Biochemist: The target is a nucleotidyltransferase from Actinomycetota. Its sequence: MSSHALERRDAARLTHIVGACERIEHYCSTGRSSLDDHRTYDAVLHCLTVIGEALGALSDDAYARLGSVPANIPKAQRNLIVHEYWRVDPEIIWATVERAIPALRVDATAALGT

The starting antibody Fv: VH: QVQLQESGPGLVKPSETLSLTCTVSGGSISTSNVYWGWIRQPPGKGLEWIGSIDYTGTTYYNPSLKSRVTISVDTSKNQFSLKMNSMTAADTAVYYCARILEGIFYGDGYYATKVISYWGQGTLVTVSS VL: QSALTQPPSVSGAPGQRVAISCTGSSANISGRSPIHWYQQLPRTAPKLLIYGGWLPMSGVPDRFSGSQSGTSASLVITGLQPEDEADYFCQSLDSSGTNLVFGTGTKVTVL

Here is the predicted structure of the unmutated complex.
């Protein structure tokens, strides 16, 4: 693993990921029923957009620091979450919120060194 | 909470036409970027996609079955249907209707996926004299 | 006529690890489409288990995980339980990007 400088662009992208994850966790604090409110659902989808774009733009070195995301996913598939939101079932969105978002927040925070 | 239920005859004579209907409840069949599909499974064997239709009537068929398959949609009844001509014993299978989501994602290119989000419970169709 | 190849069966005792491979080729399978996994319990319809090659659906135990590299994927069950006995199918799109293709299926047996 790279033990030295995180590029400025990667640090900005990781910061956006942490913030978006925190917002999703806040919006969904009452559980799955949070997604039944259309405003909350749209806000979650927007945050997933931020996360997906940032993941897709990370350098390979920065992406490798995120132990909770699949290491073997092709770069073109990293942003699947973002660009699927118009077409996915709320249950796929909820699985993402439930299964991936807390772990990603932790990993992105650790990658930033803060 | 979308649910799918197959209906139709469980027995079909050789050379005749299978006709199945899938009723969609808990959601609208008229949903963009959703395909309504048919999948079959011979007893004890694997899954085979037969074909799909969107609410506008655009169809996609498995090339190996295309010559004898017709899928249609009736949005007013929230239903879609399968017709398969010239049935033989090899067509004996459990037939599932399915909701298929189309996804598109971007990275260094433009890519698609399709995933089955809901399956019907399945109906056994036996082809026998 | 593309195929995703899976072993016909795998087995393990309760608590053990089993892995199910799903192997395609770039000639037959779109290398850029995710591979999805379905679980089919005895005498039931399949259900979506792993979305996108890695994301377990809600209610799927943590012992299930998926990974993908190119046109090949793996489903791993750690801490195998009797209720995991089922048929497992992978699924993707063929090289045209339009036709659904299923793997050949794997029966998991708990000894």
């Amino acid at each position: 693993m790279s033990s030295h400088a995180l590029e400025r662009r990667d640090a900005a992208r990781l910061t956006h990921i942490v913030g978006a994850c925190e917002r999703i966790e806040h919006y969904c604090s009452t559980g799955r029923s949070s997604l039944d409110d259309h405003r909350t659902y749209d806000a979650v989808l927007h945050c997933l957009t931020v996360i997906g774009e940032a993941l897709g733009a990370l350098s390979d070195d920065a992406y490798a620091r995120l132990g909770s995301v699949p290491a073997n996913i092709p770069k073109a598939q990293r942003n699947l979450i973002v660009h699927e939101y118009w077409r996915v079932d709320p249950e796929i969105i909820w699985a993402t919120v439930e299964r991936a978002i807390p772990a990603l927040r932790v990993d992105a925070t650790a990658a930033l060194g803060t | 909470q979308v649910q799918l239920q197959e209906s139709g005859p469980g027995l079909v004579k050789p050379s005749e036409t299978l006709s199945l209907t899938c009723t969609v409840s808990g959601g609208s069949i008229s949903t963009s970027n959703v395909y309504w599909g048919w999948i079959r499974q011979p007893p004890g064997k694997g899954l085979e996609w037969i074909g799909s239709i969107d609410y506008t009537g655009t169809t996609y068929y498995n090339p190996s079955l295309k010559s004898r398959v017709t899928i249609s949609v009736d949005t007013s009844k929230n239903q879609f249907s399968l017709k398969m001509n010239s049935m033989t014993a090899a067509d004996t299978a459990v037939y599932y209707c399915a909701r298929i989501l189309e996804g598109i994602f971007y990275g260094d290119g433009y890519y698609a996926t399709k995933v089955i989000s809901y399956w019907g419970q399945g109906t056994l169709v036996t082809v026998s004299s | 006529q593309s195929a995703l190849t899976q072993p016909p069966s795998v087995s393990g005792a309760p608590g053990q690890r089993v892995a199910i491979s799903c192997t395609g080729s770039s000639a037959n399978i779109s290398g850029r489409s995710p591979i999805h996994w379905y679980q089919q319990l005895p005498r039931t319809a399949p259900k979506l288990l792993i979305y996108g090659g890695w994301l377990p659906m809600s209610g799927v135990p943590d012992r299930f995980s998926g990974s993908q590299s190119g046109t090949s994927a793996s489903l791993v069950i750690t801490g195998l339980q009797p209720e995991d006995e089922a048929d497992y199918f992978c699924q993707s799109l063929d090289s045209s990007g339009t036709n659904l293709v299923f793997g050949t299926g794997t029966k998991v047996t708990v000894l």

Where is the site?

Structural biologist: On helices and adjoining loops, roughly from target Ser68 to Ala100. Numbering runs sequentially along each chain. All structures and outcomes here are model predictions, untested by experiment.

Biochemist: What do heavy-chain Tyr106Arg, in CDR-H3, and light-chain Tyr51Ile, in the framework, do?

Structural biologist: They are predicted to stabilize the complex, making this mutant the baseline. Heavy-chain 106 gives up a backbone hydrogen bond to target Asn79 and packing against His83. The isoleucine keeps target Ile92, a good hydrophobic match, but loses Leu80. These losses don't explain the gain.

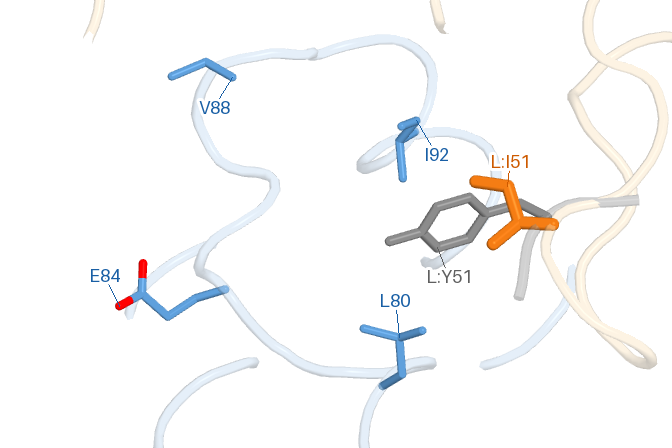
Light-chain Tyr51Ile near target Leu80 and Ile92, with the old side chain gray, the new orange and target residues blue. The close-ups each come from a single predicted structure, whose polar contacts are dashed; the text goes by what most predictions agree on, which may be fewer bonds.

Biochemist: And light-chain Ile51Tyr with Gly53Ser, in CDR-L2?

Structural biologist: This mutant is predicted to bind more weakly. The tyrosine keeps target Ile92 and adds a hydrogen bond to Thr96, while the serine loses glycine's faint contact with target Ile73. Either swap could be responsible.

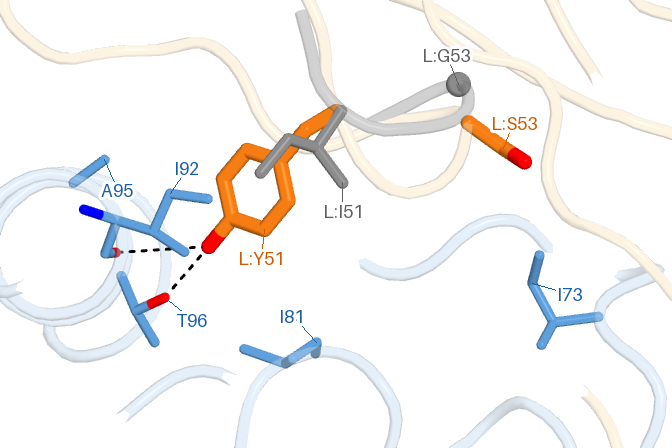
Light-chain Ile51Tyr and Gly53Ser near target Ile73, Ile92 and Thr96.

Biochemist: Heavy-chain Ile104Thr, in CDR-H3?

Structural biologist: Tighter binding is predicted, so it joins the baseline. Isoleucine only grazes target Tyr85, whereas the threonine residue makes a backbone hydrogen bond to it. A smaller, polar side chain may let the loop settle there.

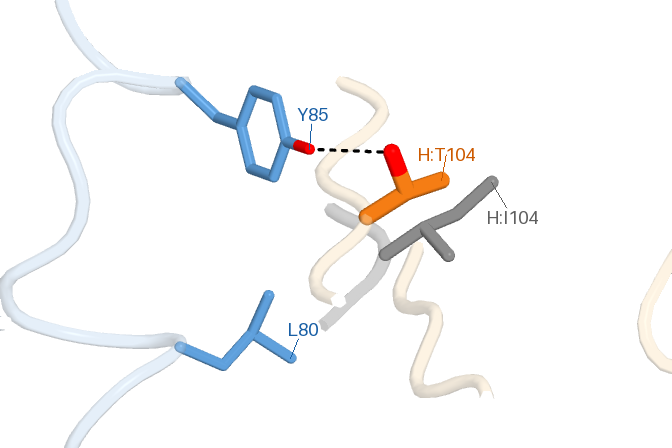
Heavy-chain Ile104Thr near target Leu80 and Tyr85.

Biochemist: What about heavy-chain Thr31Ser and Tyr111Asn with light-chain Gly31Ile and Gly52Pro?

Structural biologist: They are predicted to destabilize the complex greatly. The smaller heavy-chain residues, in CDR-H1 and CDR-H3, let go of target Val88 and Ala76 respectively. The isoleucine, in CDR-L1, loses a brush with target Gln77. The proline reaches target Leu80 but may distort CDR-L2, whose contacts with target Ile81 and Ala100 thin out.

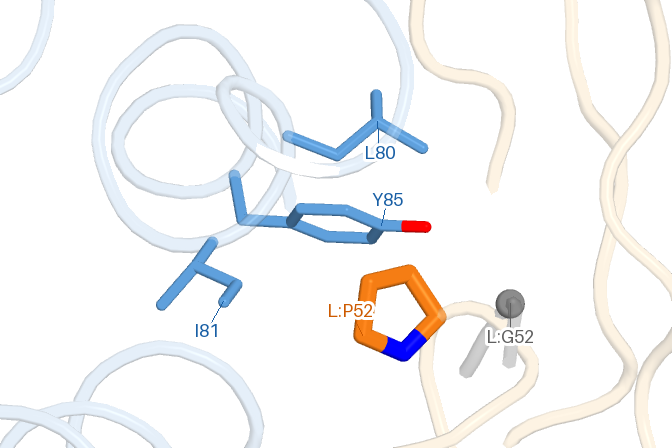
Light-chain Gly52Pro near target Leu80, Ile81 and Tyr85.

Biochemist: Light-chain Arg32Trp, in CDR-L1?

Structural biologist: The prediction is weaker binding. Both side chains merely skim target Gln77, so the contacts offer no explanation.

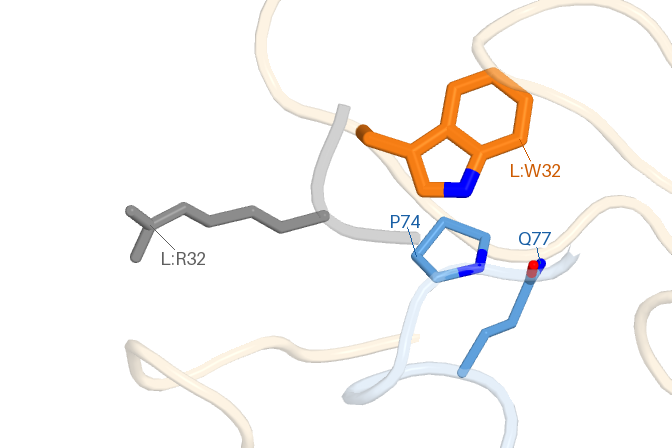
Light-chain Arg32Trp near target Pro74 and Gln77.

Biochemist: Heavy-chain Phe105Met and Tyr111Val, both in CDR-H3?

Structural biologist: The pair is predicted to destabilize the complex. Methionine retains phenylalanine's target partners, Asn79, Leu80 and His83, but valine hardly reaches target Ala76, where tyrosine rested. Losing flat aromatic surface may outweigh the contacts gained elsewhere.

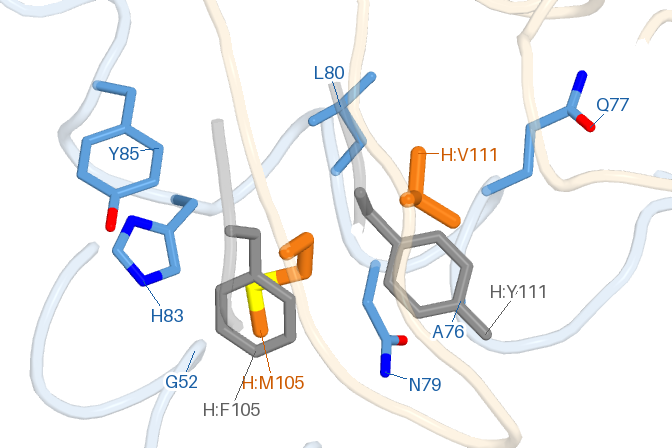
Heavy-chain Phe105Met and Tyr111Val near target Ala76, Leu80 and His83.

Biochemist: Light-chain Ser58Glu, in CDR-L2?

Structural biologist: It is predicted to bind more weakly. Serine hydrogen-bonds to target Glu98; glutamate instead forms a salt bridge with target Arg32 and leans on Trp94. Those apparently don't replace the lost bond.

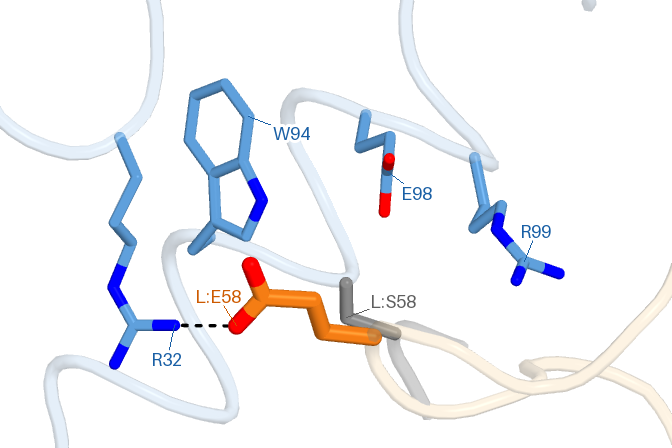
Light-chain Ser58Glu near target Arg32, Trp94 and Glu98.

Biochemist: Heavy-chain Leu101Phe, in CDR-H3, with light-chain Pro34Ser, in CDR-L1?

Structural biologist: Much weaker binding is predicted. Phenylalanine trades leucine's target partners, Trp86 and Asp89, for His83, Arg87, Val88 and Ile92. Serine loses proline's packing against target Gln77 and most of Leu80. Heavy-chain Thr31 and Arg99 also release target Val88, suggesting the ring displaces its neighbors.

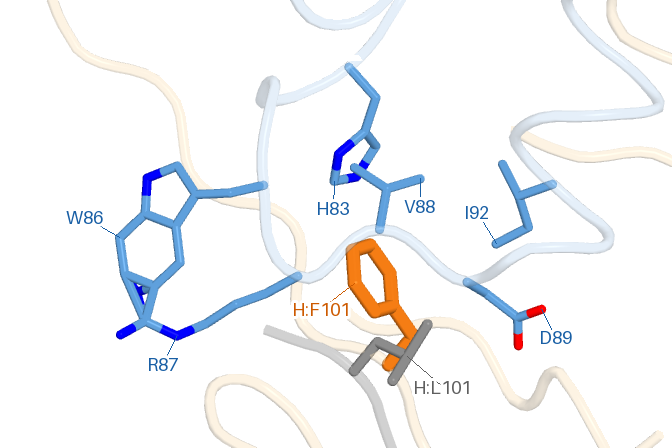
Heavy-chain Leu101Phe near target Trp86, Val88 and Asp89.

Biochemist: Heavy-chain Leu101His, Phe105Tyr and Thr113Phe, plus light-chain Ser58Asn?

Structural biologist: These are predicted to destabilize the complex severely. Histidine hydrogen-bonds to the backbone of target Arg87 and Val88, and tyrosine reaches target Ala76 and Gln77. However, heavy-chain 101 and 113, both in CDR-H3, lose target Trp86, and asparagine exchanges the bond to target Glu98 for packing against Trp94 and Ala95. The blame can't be divided.

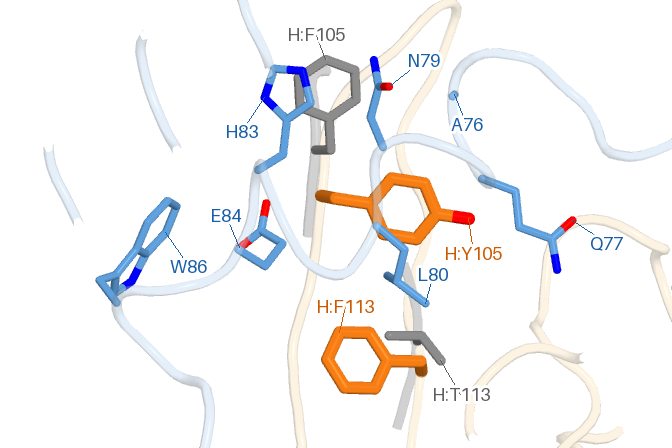
Heavy-chain Phe105Tyr and Thr113Phe near target Leu80, His83 and Trp86.

Biochemist: Heavy-chain Asn33Trp and Phe105Ser with light-chain Ile51Met and Trp54Val?

Structural biologist: This mutant is predicted to bind more weakly. The new CDR-H1 tryptophan reaches target Tyr85, and methionine adds target Trp86. But serine keeps only target Leu80, and valine, in CDR-L2, keeps target Ile73 and Ile81 while losing Val69, Pro70, Arg78 and Ala100. Removing these rings probably uncovers hydrophobic surface.

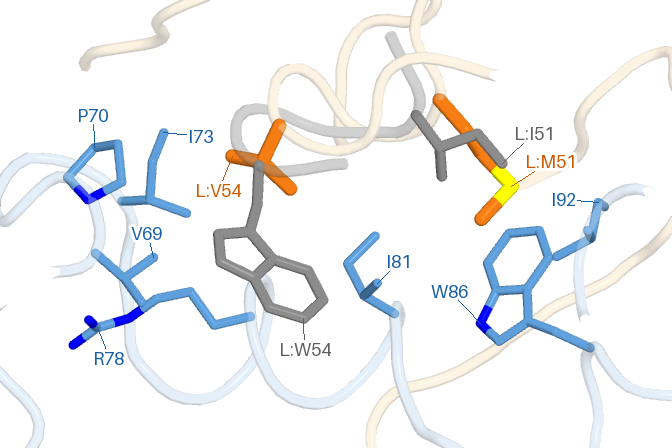
Light-chain Trp54Val and Ile51Met near target Pro70, Ile81 and Ile92.

Biochemist: Light-chain Ser58Met?

Structural biologist: It is predicted to destabilize the complex. Methionine lies against target Trp94 but cannot donate serine's hydrogen bond to Glu98. As with glutamate, losing that bond is the likely cost.

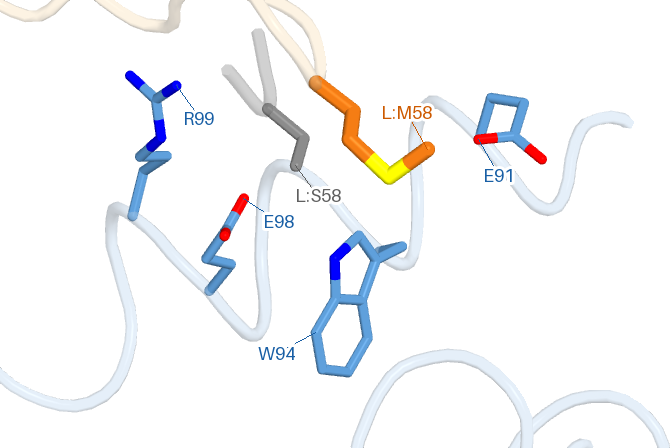
Light-chain Ser58Met near target Trp94 and Glu98.

Biochemist: Heavy-chain Tyr111Arg with light-chain Leu55Phe, Pro56Gly and Ser58Met?

Structural biologist: Binding is predicted to be far weaker. Arginine leaves target Ala76. In CDR-L2, phenylalanine exchanges target Ile81 for Ala100, glycine loses proline's light touch on target Ala95 and Arg99, and methionine trades target Glu98 for Ile92. Glycine may also loosen the loop.

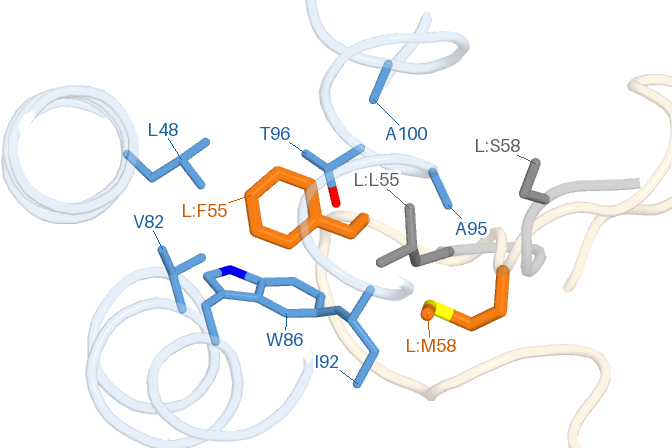
Light-chain Leu55Phe and Ser58Met near target Ile92, Thr96 and Ala100.

Biochemist: Heavy-chain Gly103Ala and Ala112Thr, in CDR-H3, with light-chain Arg32Trp and Pro56Val?

Structural biologist: Together they are predicted to stabilize the complex, and all enter the baseline. Alanine's methyl meets target Trp86, where glycine only brushed Leu80 and Tyr85. Valine sits more firmly against target Arg99, and heavy-chain 112 stays out of contact. The tryptophan now covers target Pro74 and Gln77; since it was unfavorable alone, context seems to matter. The added nonpolar packing may outweigh some losses elsewhere.

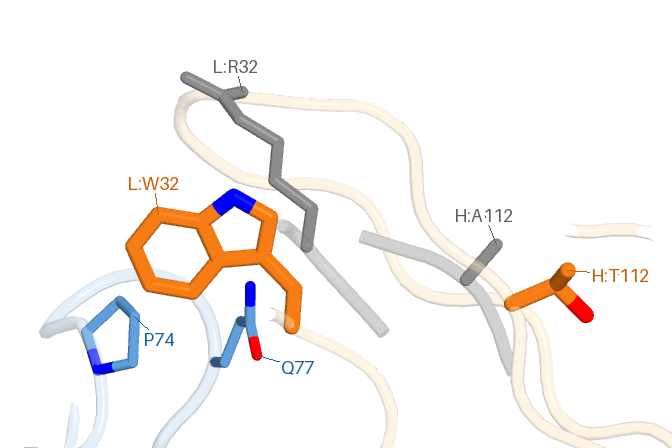
Light-chain Arg32Trp and heavy-chain Ala112Thr, with target Pro74 and Gln77.

Biochemist: Heavy-chain Ser32Asn, in CDR-H1, and Glu102Leu, in CDR-H3?

Structural biologist: Weaker binding is predicted. Asparagine loses serine's marginal contact with target Val88, as heavy-chain Thr31 also loses its hold there. Leucine grazes target Tyr85, where glutamate grazed Trp86.

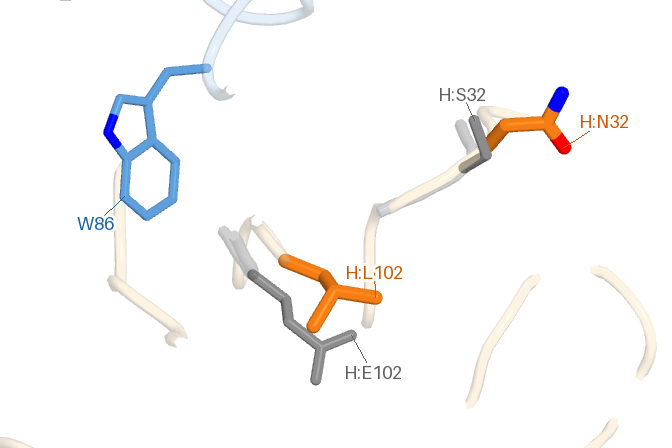
Heavy-chain Glu102Leu and Ser32Asn, with target Trp86.

Biochemist: Heavy-chain Glu102Leu alone?

Structural biologist: That too is predicted to destabilize the complex. The faint contact with target Trp86 disappears, which explains little; perhaps a hydrophobic residue suits this peripheral position poorly.

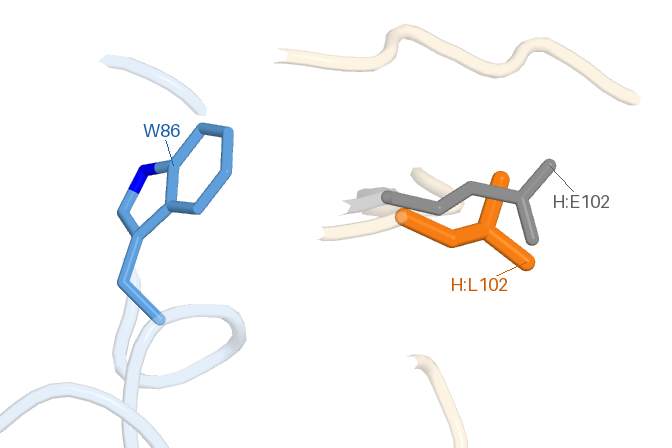
Heavy-chain Glu102Leu near target Trp86.

Biochemist: Heavy-chain Thr31Ile and Tyr110Glu?

Structural biologist: Predicted binding is essentially unchanged, so the baseline stands. Isoleucine, branched like threonine, still rests on target Val88, and heavy-chain 110, in CDR-H3, makes no lasting contact either way.

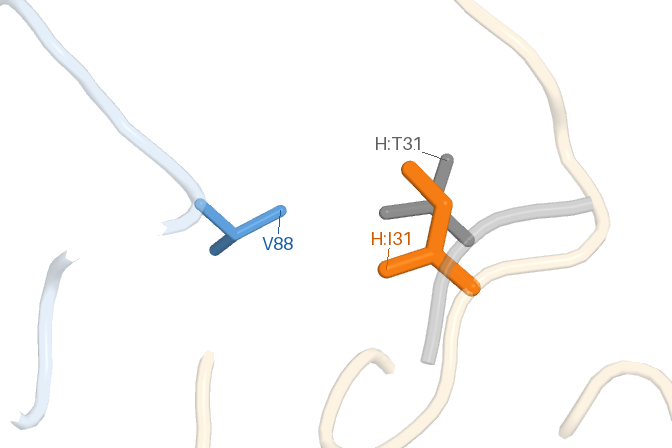
Heavy-chain Thr31Ile near target Val88.

Biochemist: Heavy-chain Leu101Tyr and Thr104Ile with light-chain Trp32Arg and Val56Pro?

Structural biologist: This mutant is predicted to bind much more weakly. Tyrosine hydrogen-bonds to the backbone of target Tyr85 and Trp86 but abandons Asp89. Isoleucine and arginine make backbone hydrogen bonds to target His83 and Gln77 respectively, though tryptophan's cover of Pro74 goes; proline keeps target Arg99. These three undo earlier swaps, so tyrosine can't be singled out.

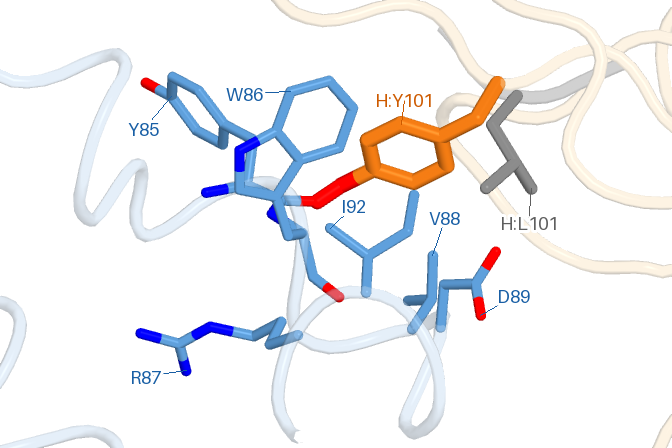
Heavy-chain Leu101Tyr near target Tyr85, Trp86 and Asp89.

Biochemist: Which design comes out best?

Structural biologist: The one with heavy-chain Gly103Ala, Ile104Thr, Tyr106Arg and Ala112Thr, and light-chain Arg32Trp, Tyr51Ile and Pro56Val. It is predicted to bind far more tightly than the start, with a confidently modelled interface: VH: QVQLQESGPGLVKPSETLSLTCTVSGGSISTSNVYWGWIRQPPGKGLEWIGSIDYTGTTYYNPSLKSRVTISVDTSKNQFSLKMNSMTAADTAVYYCARILEATFRGDGYYTTKVISYWGQGTLVTVSS VL: QSALTQPPSVSGAPGQRVAISCTGSSANISGWSPIHWYQQLPRTAPKLLIIGGWLVMSGVPDRFSGSQSGTSASLVITGLQPEDEADYFCQSLDSSGTNLVFGTGTKVTVL

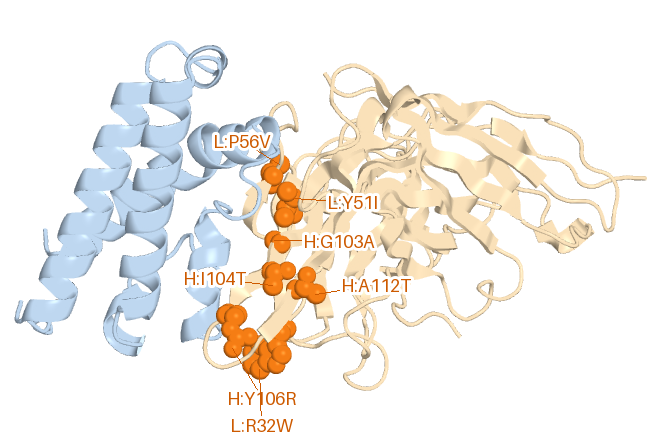
The final complex, target pale blue and binder pale orange, with changed side chains as orange spheres.

Biochemist: So what does this target want?

Structural biologist: The predictions favor hydrophobic cover with polar anchors. In the heavy chain, Leu101, Ala103, Thr113 and Val115 gather around target Trp86, aromatic Phe105 and Tyr111 cover target Leu80 and Gln77, and Arg99 pairs with target Asp89. Threonine is preferred to isoleucine at heavy-chain 104.

In the light chain, Trp54 covers target Pro70 and Ile81, Ile51 and Met57 meet target Ile92, and Val56 rests on target Arg99. Small, polar Ser58 donates a hydrogen bond to target Glu98.

The clearest things to avoid are longer side chains at light-chain 58 and leucine at heavy-chain 102. Rings at heavy-chain 101, and removing the rings at heavy-chain 105 and 111 or light-chain 54, also look unfavorable, though those swaps only appear in combinations.